# Mutating a minibinder against TonB

The target was the energy transducer TonB from Algoriphagus.

Target sequence: MRILILICFAFLTYNVKAQSEKIYDYSNPSLTIKPAPSEEFEIWLKENNQKLGVKAPYSSKKGTKVTLVFIVDENGRIQNPKIWRGIGQGYDEYAYELIKSNPNYWISGKTDASNVKTEVYYQLDFMKNNNSIRTKENDLMK

Starting binder sequence: SSELEQFRREVARDAREAYAGESPEAGRAFEERLARFEREAAGLSPRERLRAFFREAFAFARENS

A model of the two together, with the target as the first chain:
Amino acid sequence: MRILILICFAFLTYNVKAQSEKIYDYSNPSLTIKPAPSEEFEIWLKENNQKLGVKAPYSSKKGTKVTLVFIVDENGRIQNPKIWRGIGQGYDEYAYELIKSNPNYWISGKTDASNVKTEVYYQLDFMKNNNSIRTKENDLMK
Amino acid sequence: SSELEQFRREVARDAREAYAGESPEAGRAFEERLARFEREAAGLSPRERLRAFFREAFAFARENS
Repeated sequence: MRILILICFAFLTYNVKAQSEKIYDYSNPSLTIKPAPSEEFEIWLKENNQKLGVKAPYSSKKGTKVTLVFIVDENGRIQNPKIWRGIGQGYDEYAYELIKSNPNYWISGKTDASNVKTEVYYQLDFMKNNNSIRTKENDLMK
Repeated sequence: SSELEQFRREVARDAREAYAGESPEAGRAFEERLARFEREAAGLSPRERLRAFFREAFAFARENS
């Protein structure tokens, strides 16, 4: 009795831990809800970008768009943000700090029963002043 | 790295002008924040200094919105 209960408990805890460590690709068909920025997150970006007045990179040969990659966790928090594709000249550092300083949560990705970690490629377009989620493949193709 | 310092100085200059245009009090408060930043960030690399500059600038913007 006790040995079987301990084995079942260990099995259940192992499976819960393994599932909690999984990171889903944004395009994974198991996601019934895709991660997305909240309206508050987007409003904050717009307002703080406007306050600093950082000018669009008019003459950049590397383009006008910066893409970050990060994990949106089960609680909607951004984890491990990095510049995935940058344009240099200070814009990568600006984009990094703009995203990292945002106090607002994302909507988590979900499978059937639970919130999950999802890897997200998030693009800031400094020319058009819009933001979008990209797939890794689409961002590489530009 | 001189490119990153130039970018930081250009953003700071434009921000100074913007805050001073809002009010003398906002301009002075921003200058005091910049002076503190320059002392605290002196030992950082240009990239880290630029990141620290933006952290301070966003904090200032929140406090003075």

Nothing was measured in a lab: every structure and every effect described here is a computed prediction.

## Round 1: Ser65Gln

With Ser65Gln, predicted affinity for the target fell sharply. Ser65, the binder's last residue, had no stable contact with the target, yet the glutamine variant could not be placed reliably. The contacts did not explain the loss, and the starting design remained the running best.

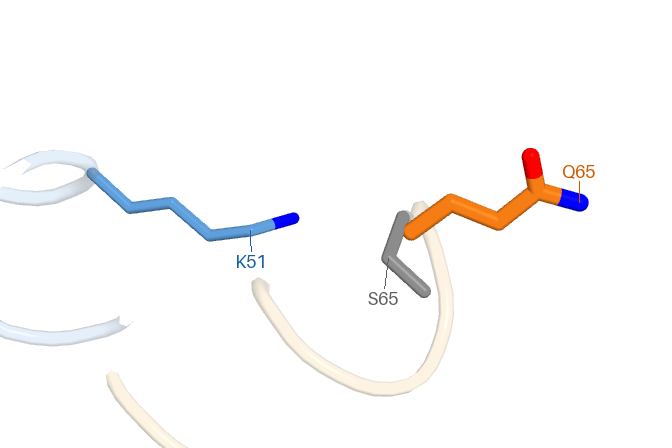
Ser65Gln overlaid on the earlier pose near target Lys51, with the old side chain gray, the new one orange and target residues blue. Only one of the repeated predictions is pictured each time, with dashes for its possible hydrogen bonds; the discussion ignores those that don't recur across predictions.

## Round 2: Val11Arg/Asp14Asn

For Val11Arg/Asp14Asn, the computed verdict was a greatly impaired binder. In the binder's first helix, Val11 had rested against target Val54, and Asp14 had formed a salt bridge with target Lys55. The variant had no dependable binding geometry and was dropped. Removing a negative charge and adding a positive one near a lysine may have hurt, but the two effects could not be separated.

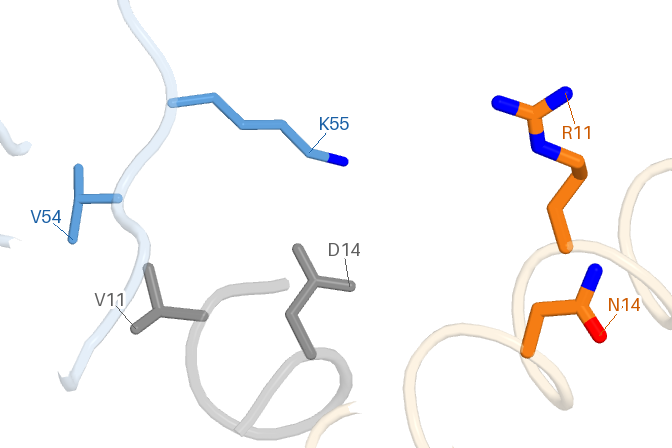
Val11Arg/Asp14Asn overlaid on the earlier pose, with target Val54 and Lys55.

## Round 3: Arg55Phe

The binder with Arg55Phe was predicted to be weaker than the running best. Arg55, in the binder's third helix, had lain against target Glu97 and formed a salt bridge with it. Phenylalanine only grazed that glutamate, and binder Arg51 lost its contact with it too. This acidic spot apparently preferred a positive partner to an uncharged ring, and Arg55 stayed.

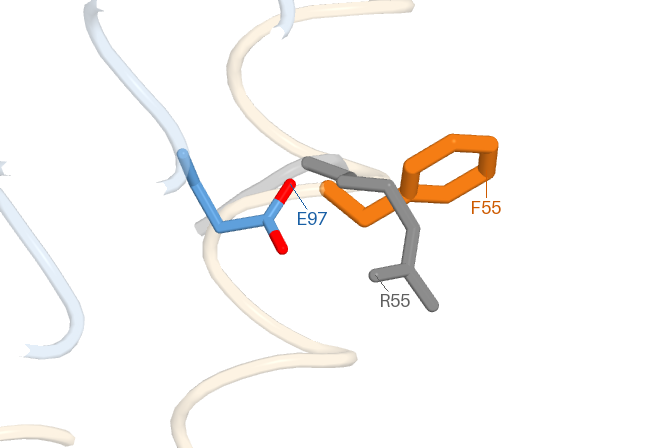
Arg55Phe beside target Glu97.

## Round 4: Arg8Tyr

For Arg8Tyr, modelled binding held about steady. Neither side chain at this first-helix position made lasting contact with the target. Binder Phe7 and Val11 both lost touch with target Val54, which suggested that those contacts contributed little. The mutation was not kept.

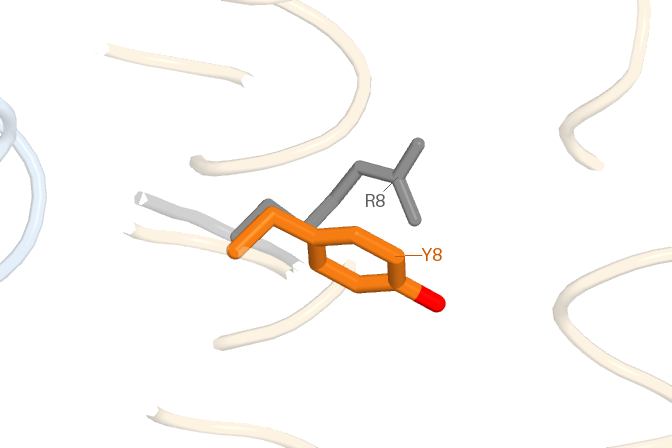
Arg8Tyr, with no target residue close enough to draw.

## Round 5: Leu50Val

In the Leu50Val variant, predicted recognition of the target was poorer. Leu50, in the binder's third helix, had sat against target Gly90 and Glu93. The variant docked differently, with its valine against target Tyr14. The shorter, β-branched side chain may have been unable to fill the original site, and leucine was retained.

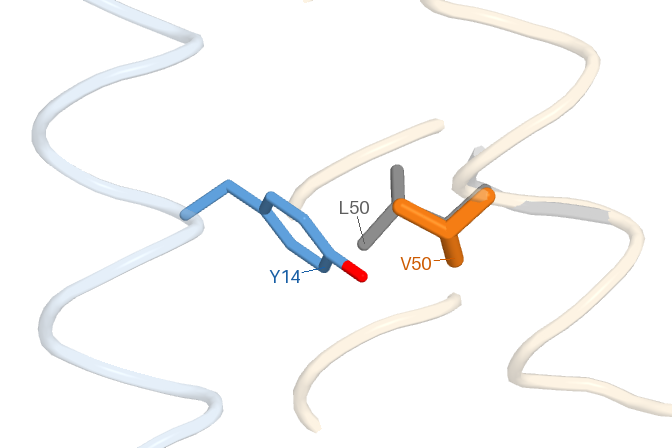
Leu50Val near target Tyr14, with the old binder overlaid on the new pose.

## Round 6: Phe7His/Arg55Tyr

What was modelled here was Phe7His/Arg55Tyr, and it appeared to impair binding severely. Binder Phe7 had covered target Val54, Gly90 and Tyr91, while binder Arg55 had paired with target Glu97. No trustworthy complex emerged, and the pair was discarded. Round 3 made the lost arginine a plausible cause, though the smaller, more polar histidine could also have contributed.

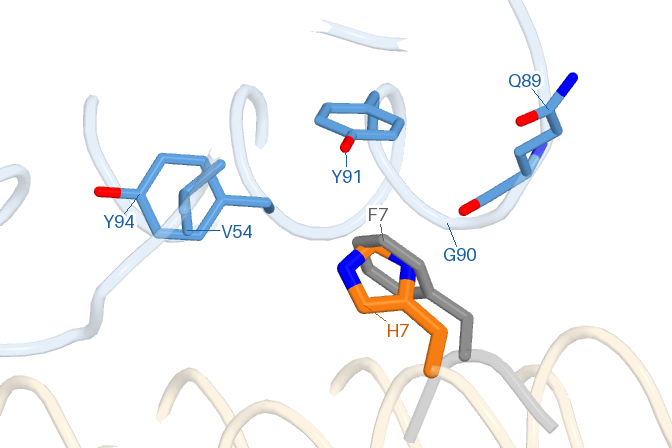
Phe7His with target Val54, Gln89, Gly90, Tyr91 and Tyr94.

## Round 7: Phe7Tyr/Arg62Tyr

With Phe7Tyr/Arg62Tyr, affinity was expected to drop steeply. One mutation added a hydroxyl to the binder ring that met target Val54, Gly90 and Tyr91. The other replaced a third-helix arginine that only brushed target Ser101. The variant's position on the target was uncertain, so no new contacts could explain the loss, and neither mutation was kept.

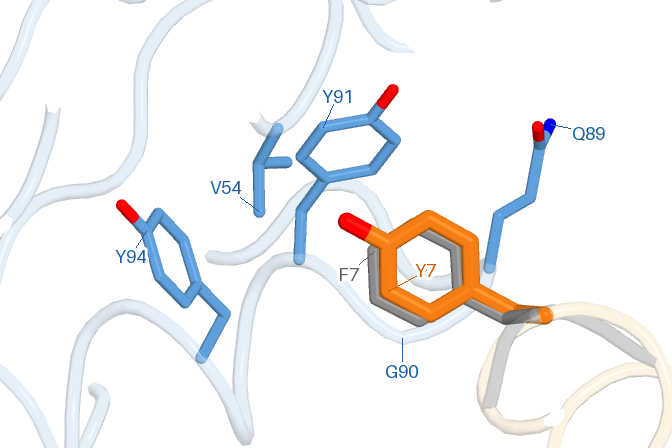
Phe7Tyr overlaid on the earlier pose, with target Val54, Gln89, Gly90, Tyr91 and Tyr94.

## Round 8: Phe7Trp/Phe54Glu

The computed verdict on Phe7Trp/Phe54Glu was a much poorer binder. Binder Phe54 had nestled among target Leu52, Tyr94 and Glu97, so glutamate would have brought a negative charge to a partly hydrophobic, partly acidic surface. That mismatch was a likely cause, but the bulkier tryptophan at binder position 7 could not be excluded. The variant had no reliable docking and was set aside.

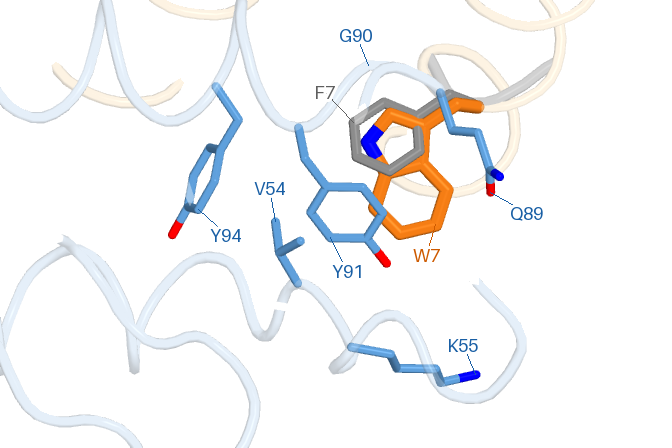
Phe7Trp overlaid on the earlier pose, with target residues including Val54, Lys55, Gly90 and Tyr91.

## Round 9: Ser1Asn

The binder with Ser1Asn was predicted to be stronger than the running best. Neither serine nor asparagine at the binder's amino terminus touched the target consistently, so the contacts offered no explanation. Ser1Asn was carried forward in the new running best.

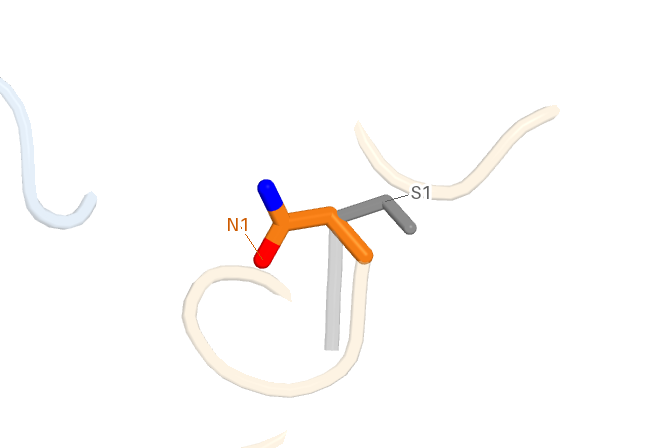
Ser1Asn, with no target residue near enough to show.

## Round 10: Arg47Lys

For Arg47Lys, computed binding was essentially unchanged. Both side chains reached from the binder's third helix to lie against target Glu93. Each is long and positively charged, which probably made them interchangeable here. The running best kept its arginine.

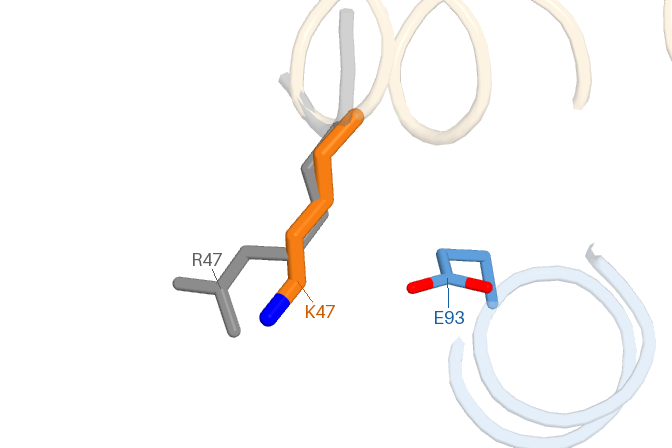
Arg47Lys beside target Glu93.

## Round 11: Ala57Tyr

In the Ala57Tyr variant, predicted recognition of the target was better. Like the alanine before it, this third-helix tyrosine touched target Leu52, but its ring offered far more surface. Binder Phe54 and Phe58 gave up their contacts with that leucine, and binder Val11 left target Val54. Better coverage of the leucine by the new ring may have outweighed those losses. Ala57Tyr joined Ser1Asn in the running best.

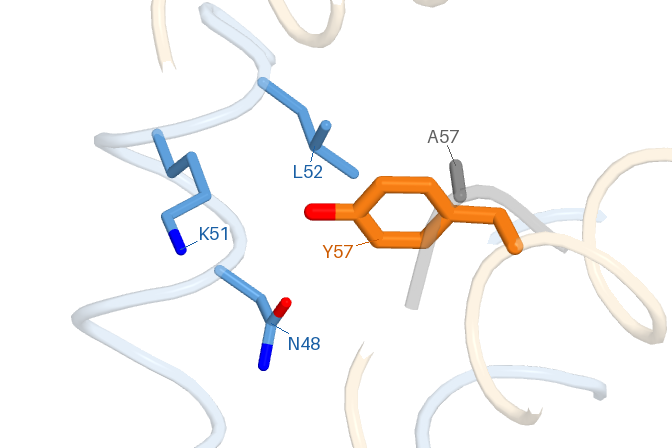
Ala57Tyr with target Asn48, Lys51 and Leu52.

## Round 12: Val11Arg/Phe58Met

When Val11Arg/Phe58Met was modelled, it appeared to enhance binding. Binder Val11 had by now been resting on target Leu52. Arginine kept that contact and added hydrogen bonds to the backbone of target Leu52 and Gly53, which a valine side chain cannot make. Binder Met58 retained the phenylalanine's contacts with target Trp44, Tyr94, Leu98 and Ser101, but not those with Asn48 and Glu97.

Elsewhere, binder Asp14 gained contact with target Gly53, binder Phe53 met target Leu52, and the backbones of binder Ala15 and target Lys51 formed a hydrogen bond. The gain could have come from the added hydrogen bonds, from flexible methionine fitting a largely hydrophobic patch, or from both. The two mutations were carried forward together. Val11Arg had also been part of the loss in round 2, with a different partner and on an earlier design.

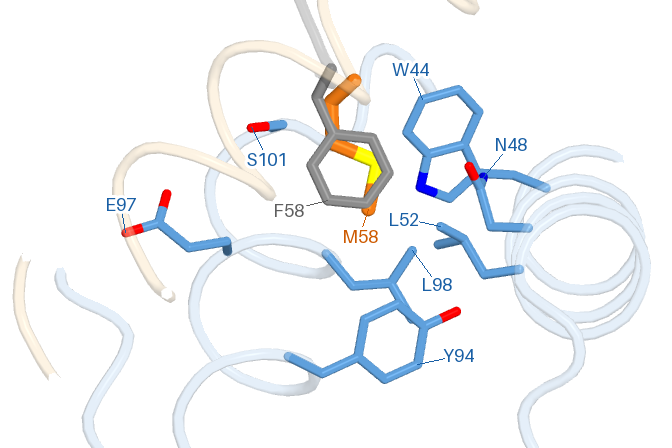
Phe58Met among target residues including Trp44, Tyr94, Leu98 and Ser101.

## Round 13: Glu22Asp

With Glu22Asp, affinity was predicted to stay about the same. Glu22, in the binder's first helix, had formed a salt bridge with target Lys51, and the shorter aspartate preserved it. The exact length of the acid seemed unimportant, and glutamate remained in the running best.

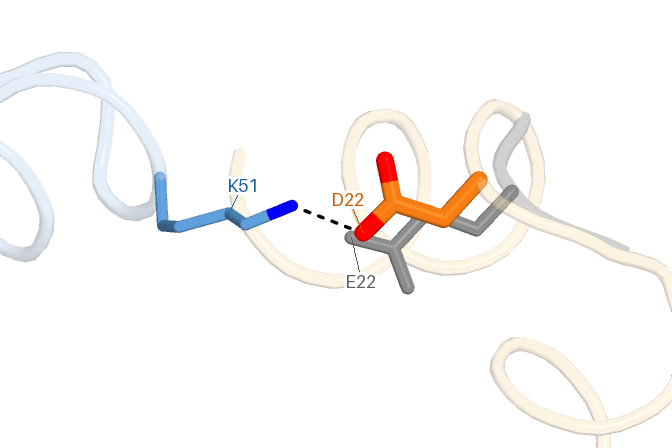
Glu22Asp beside target Lys51.

## Round 14: Ala15Asp/Tyr19Gln

For Ala15Asp/Tyr19Gln, the predicted verdict was a severely impaired binder. Both first-helix residues had engaged target Lys51, Ala15 through a backbone hydrogen bond and Tyr19 by lying against it. The variant could not be positioned with confidence and was dropped. Aspartate may have crowded a close backbone approach despite its complementary charge, or the lysine may have needed the aromatic ring beside it.

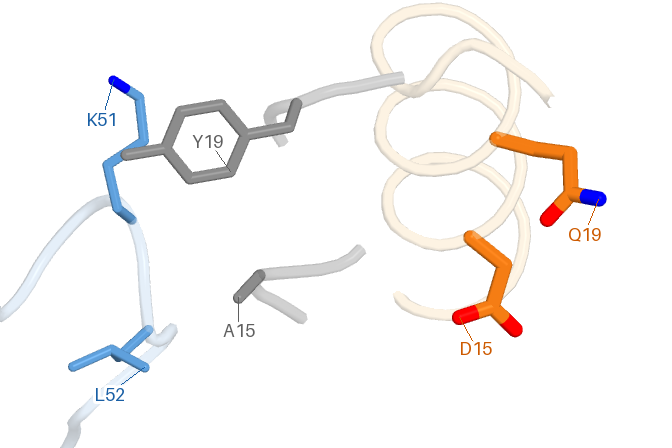
Ala15Asp/Tyr19Gln overlaid on the earlier pose, with target Lys51 and Leu52.

## Round 15: Leu50Tyr

The binder with Leu50Tyr was computed to be far weaker than the running best. Leucine had fitted against target Gly90 and Glu93, whereas tyrosine left the glycine and lay against target Glu93, Tyr94 and Glu97. Binder Arg47, Arg51 and Phe54 all lost their packing against target Glu93, suggesting that the large ring displaced its neighbours. Together with round 5, this pointed to a site suited to leucine's size and shape, and leucine stayed.

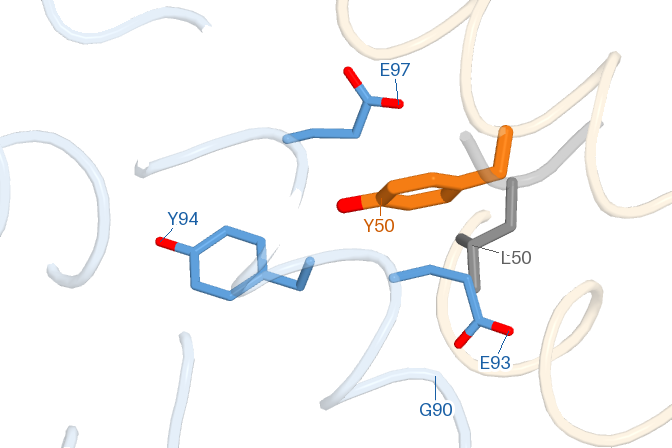
Leu50Tyr with target Gly90, Glu93, Tyr94 and Glu97.

## Round 16: Phe7Tyr

For Phe7Tyr alone, predicted binding was roughly steady. The binder's tyrosine lay against target Gly90 and Tyr91 just as phenylalanine had, so the added hydroxyl seemed tolerated without offering a benefit. The mutation was not adopted.

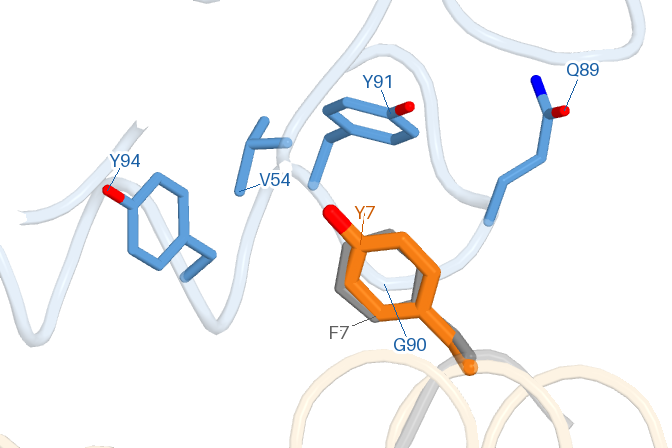
Phe7Tyr with target Val54, Gln89, Gly90, Tyr91 and Tyr94.

## Round 17: Arg62Tyr

In the Arg62Tyr variant, modelled recognition of the target was about the same. By this stage binder Arg62 touched target Trp44 and Pro103 and hydrogen-bonded to the backbone of target Ser101. Tyrosine kept only the proline contact, so either the others mattered little or the ring compensated. The running best was unchanged.

Both mutations from round 7 had now been tolerated singly. Their earlier loss may have reflected the combination or the design into which they were introduced.

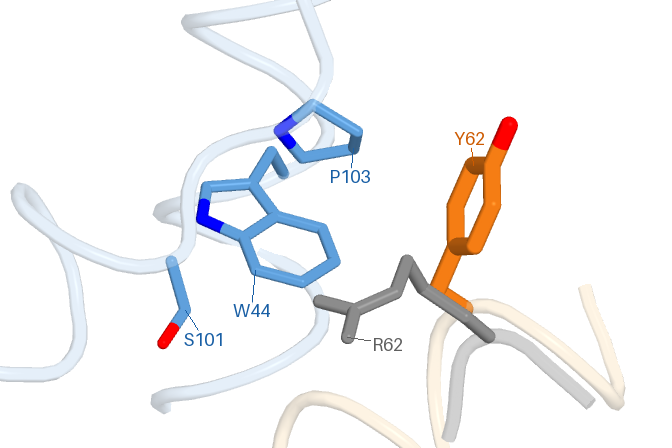
Arg62Tyr with target Trp44, Ser101 and Pro103.

## Round 18: Leu4Asp/Asp14Asn

What was modelled in this round was Leu4Asp/Asp14Asn, and it appeared to weaken binding greatly. Binder Leu4 had only skimmed target Gln89, Gly90 and Glu93, while binder Asp14 had rested against target Leu52 and Gly53. No dependable complex was obtained, and the pair was discarded. A new acid near target Glu93 may have been repelled. Asp14Asn was also suspect, having featured in round 2, but it was never tested alone.

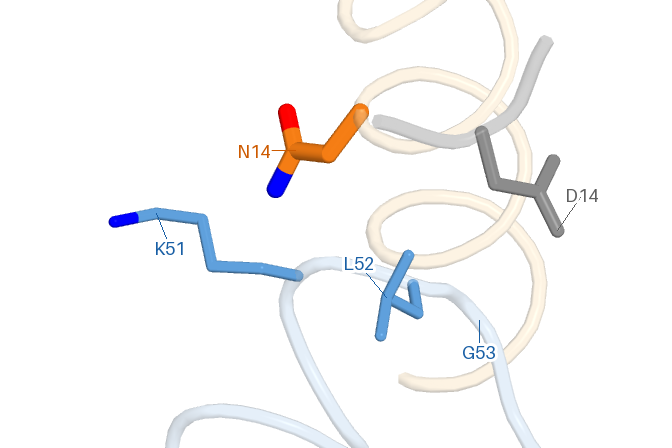
Asp14Asn overlaid on the earlier pose, with target Lys51, Leu52 and Gly53.

## The best design and what the predictions favored

The best design overall carried Ser1Asn/Val11Arg/Ala57Tyr/Phe58Met. It was predicted to bind far better than the starting design, and its interface was modelled with confidence.

Final binder sequence: NSELEQFRRERARDAREAYAGESPEAGRAFEERLARFEREAAGLSPRERLRAFFREYMAFARENS

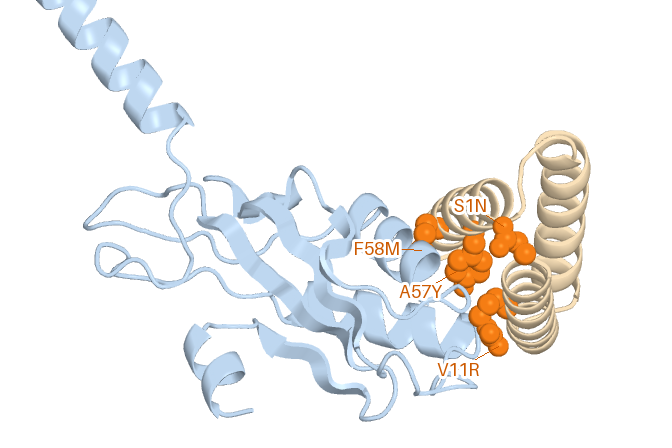
The whole final complex, with the target pale blue, the binder pale orange and the side chains that differ from the start as orange spheres.

The predictions favored a binder that engaged two neighbouring regions of TonB. Around target Lys51, Leu52 and Gly53, they favored hydrophobic cover combined with polar contacts. Binder Phe53, Phe54 and Tyr57 gathered around the leucine, and tyrosine did better than alanine at position 57. Binder Arg11 hydrogen-bonded to the target backbone, although its benefit was seen only together with Met58. Target Lys51 was met by the binder's small Ala15 and Ala18, aromatic Tyr19 and an acid of either length at position 22.

Along the target stretch from Gly90 to Ser101, the predictions favored well-fitted hydrophobic side chains bordered by positive charges. On the binder, that meant phenylalanine or tyrosine at position 7, leucine at 50 and, in the best design, methionine at 58 against target Trp44, Tyr94 and Leu98. Target Glu93 accepted arginine or lysine at binder position 47, and target Glu97 was best served by arginine at 55.

The predictions disfavored exchanging binder Leu50 for the smaller valine or the larger tyrosine, and replacing Arg55 with an aromatic residue. Acids at binder positions 4, 15 and 54, histidine or tryptophan at 7, asparagine at 14 and glutamine at 19 appeared only in much poorer double mutants, so they warranted caution without individual blame. The binder's two ends also shifted the predictions despite making no lasting target contact, so even mutations there could not be assumed harmless.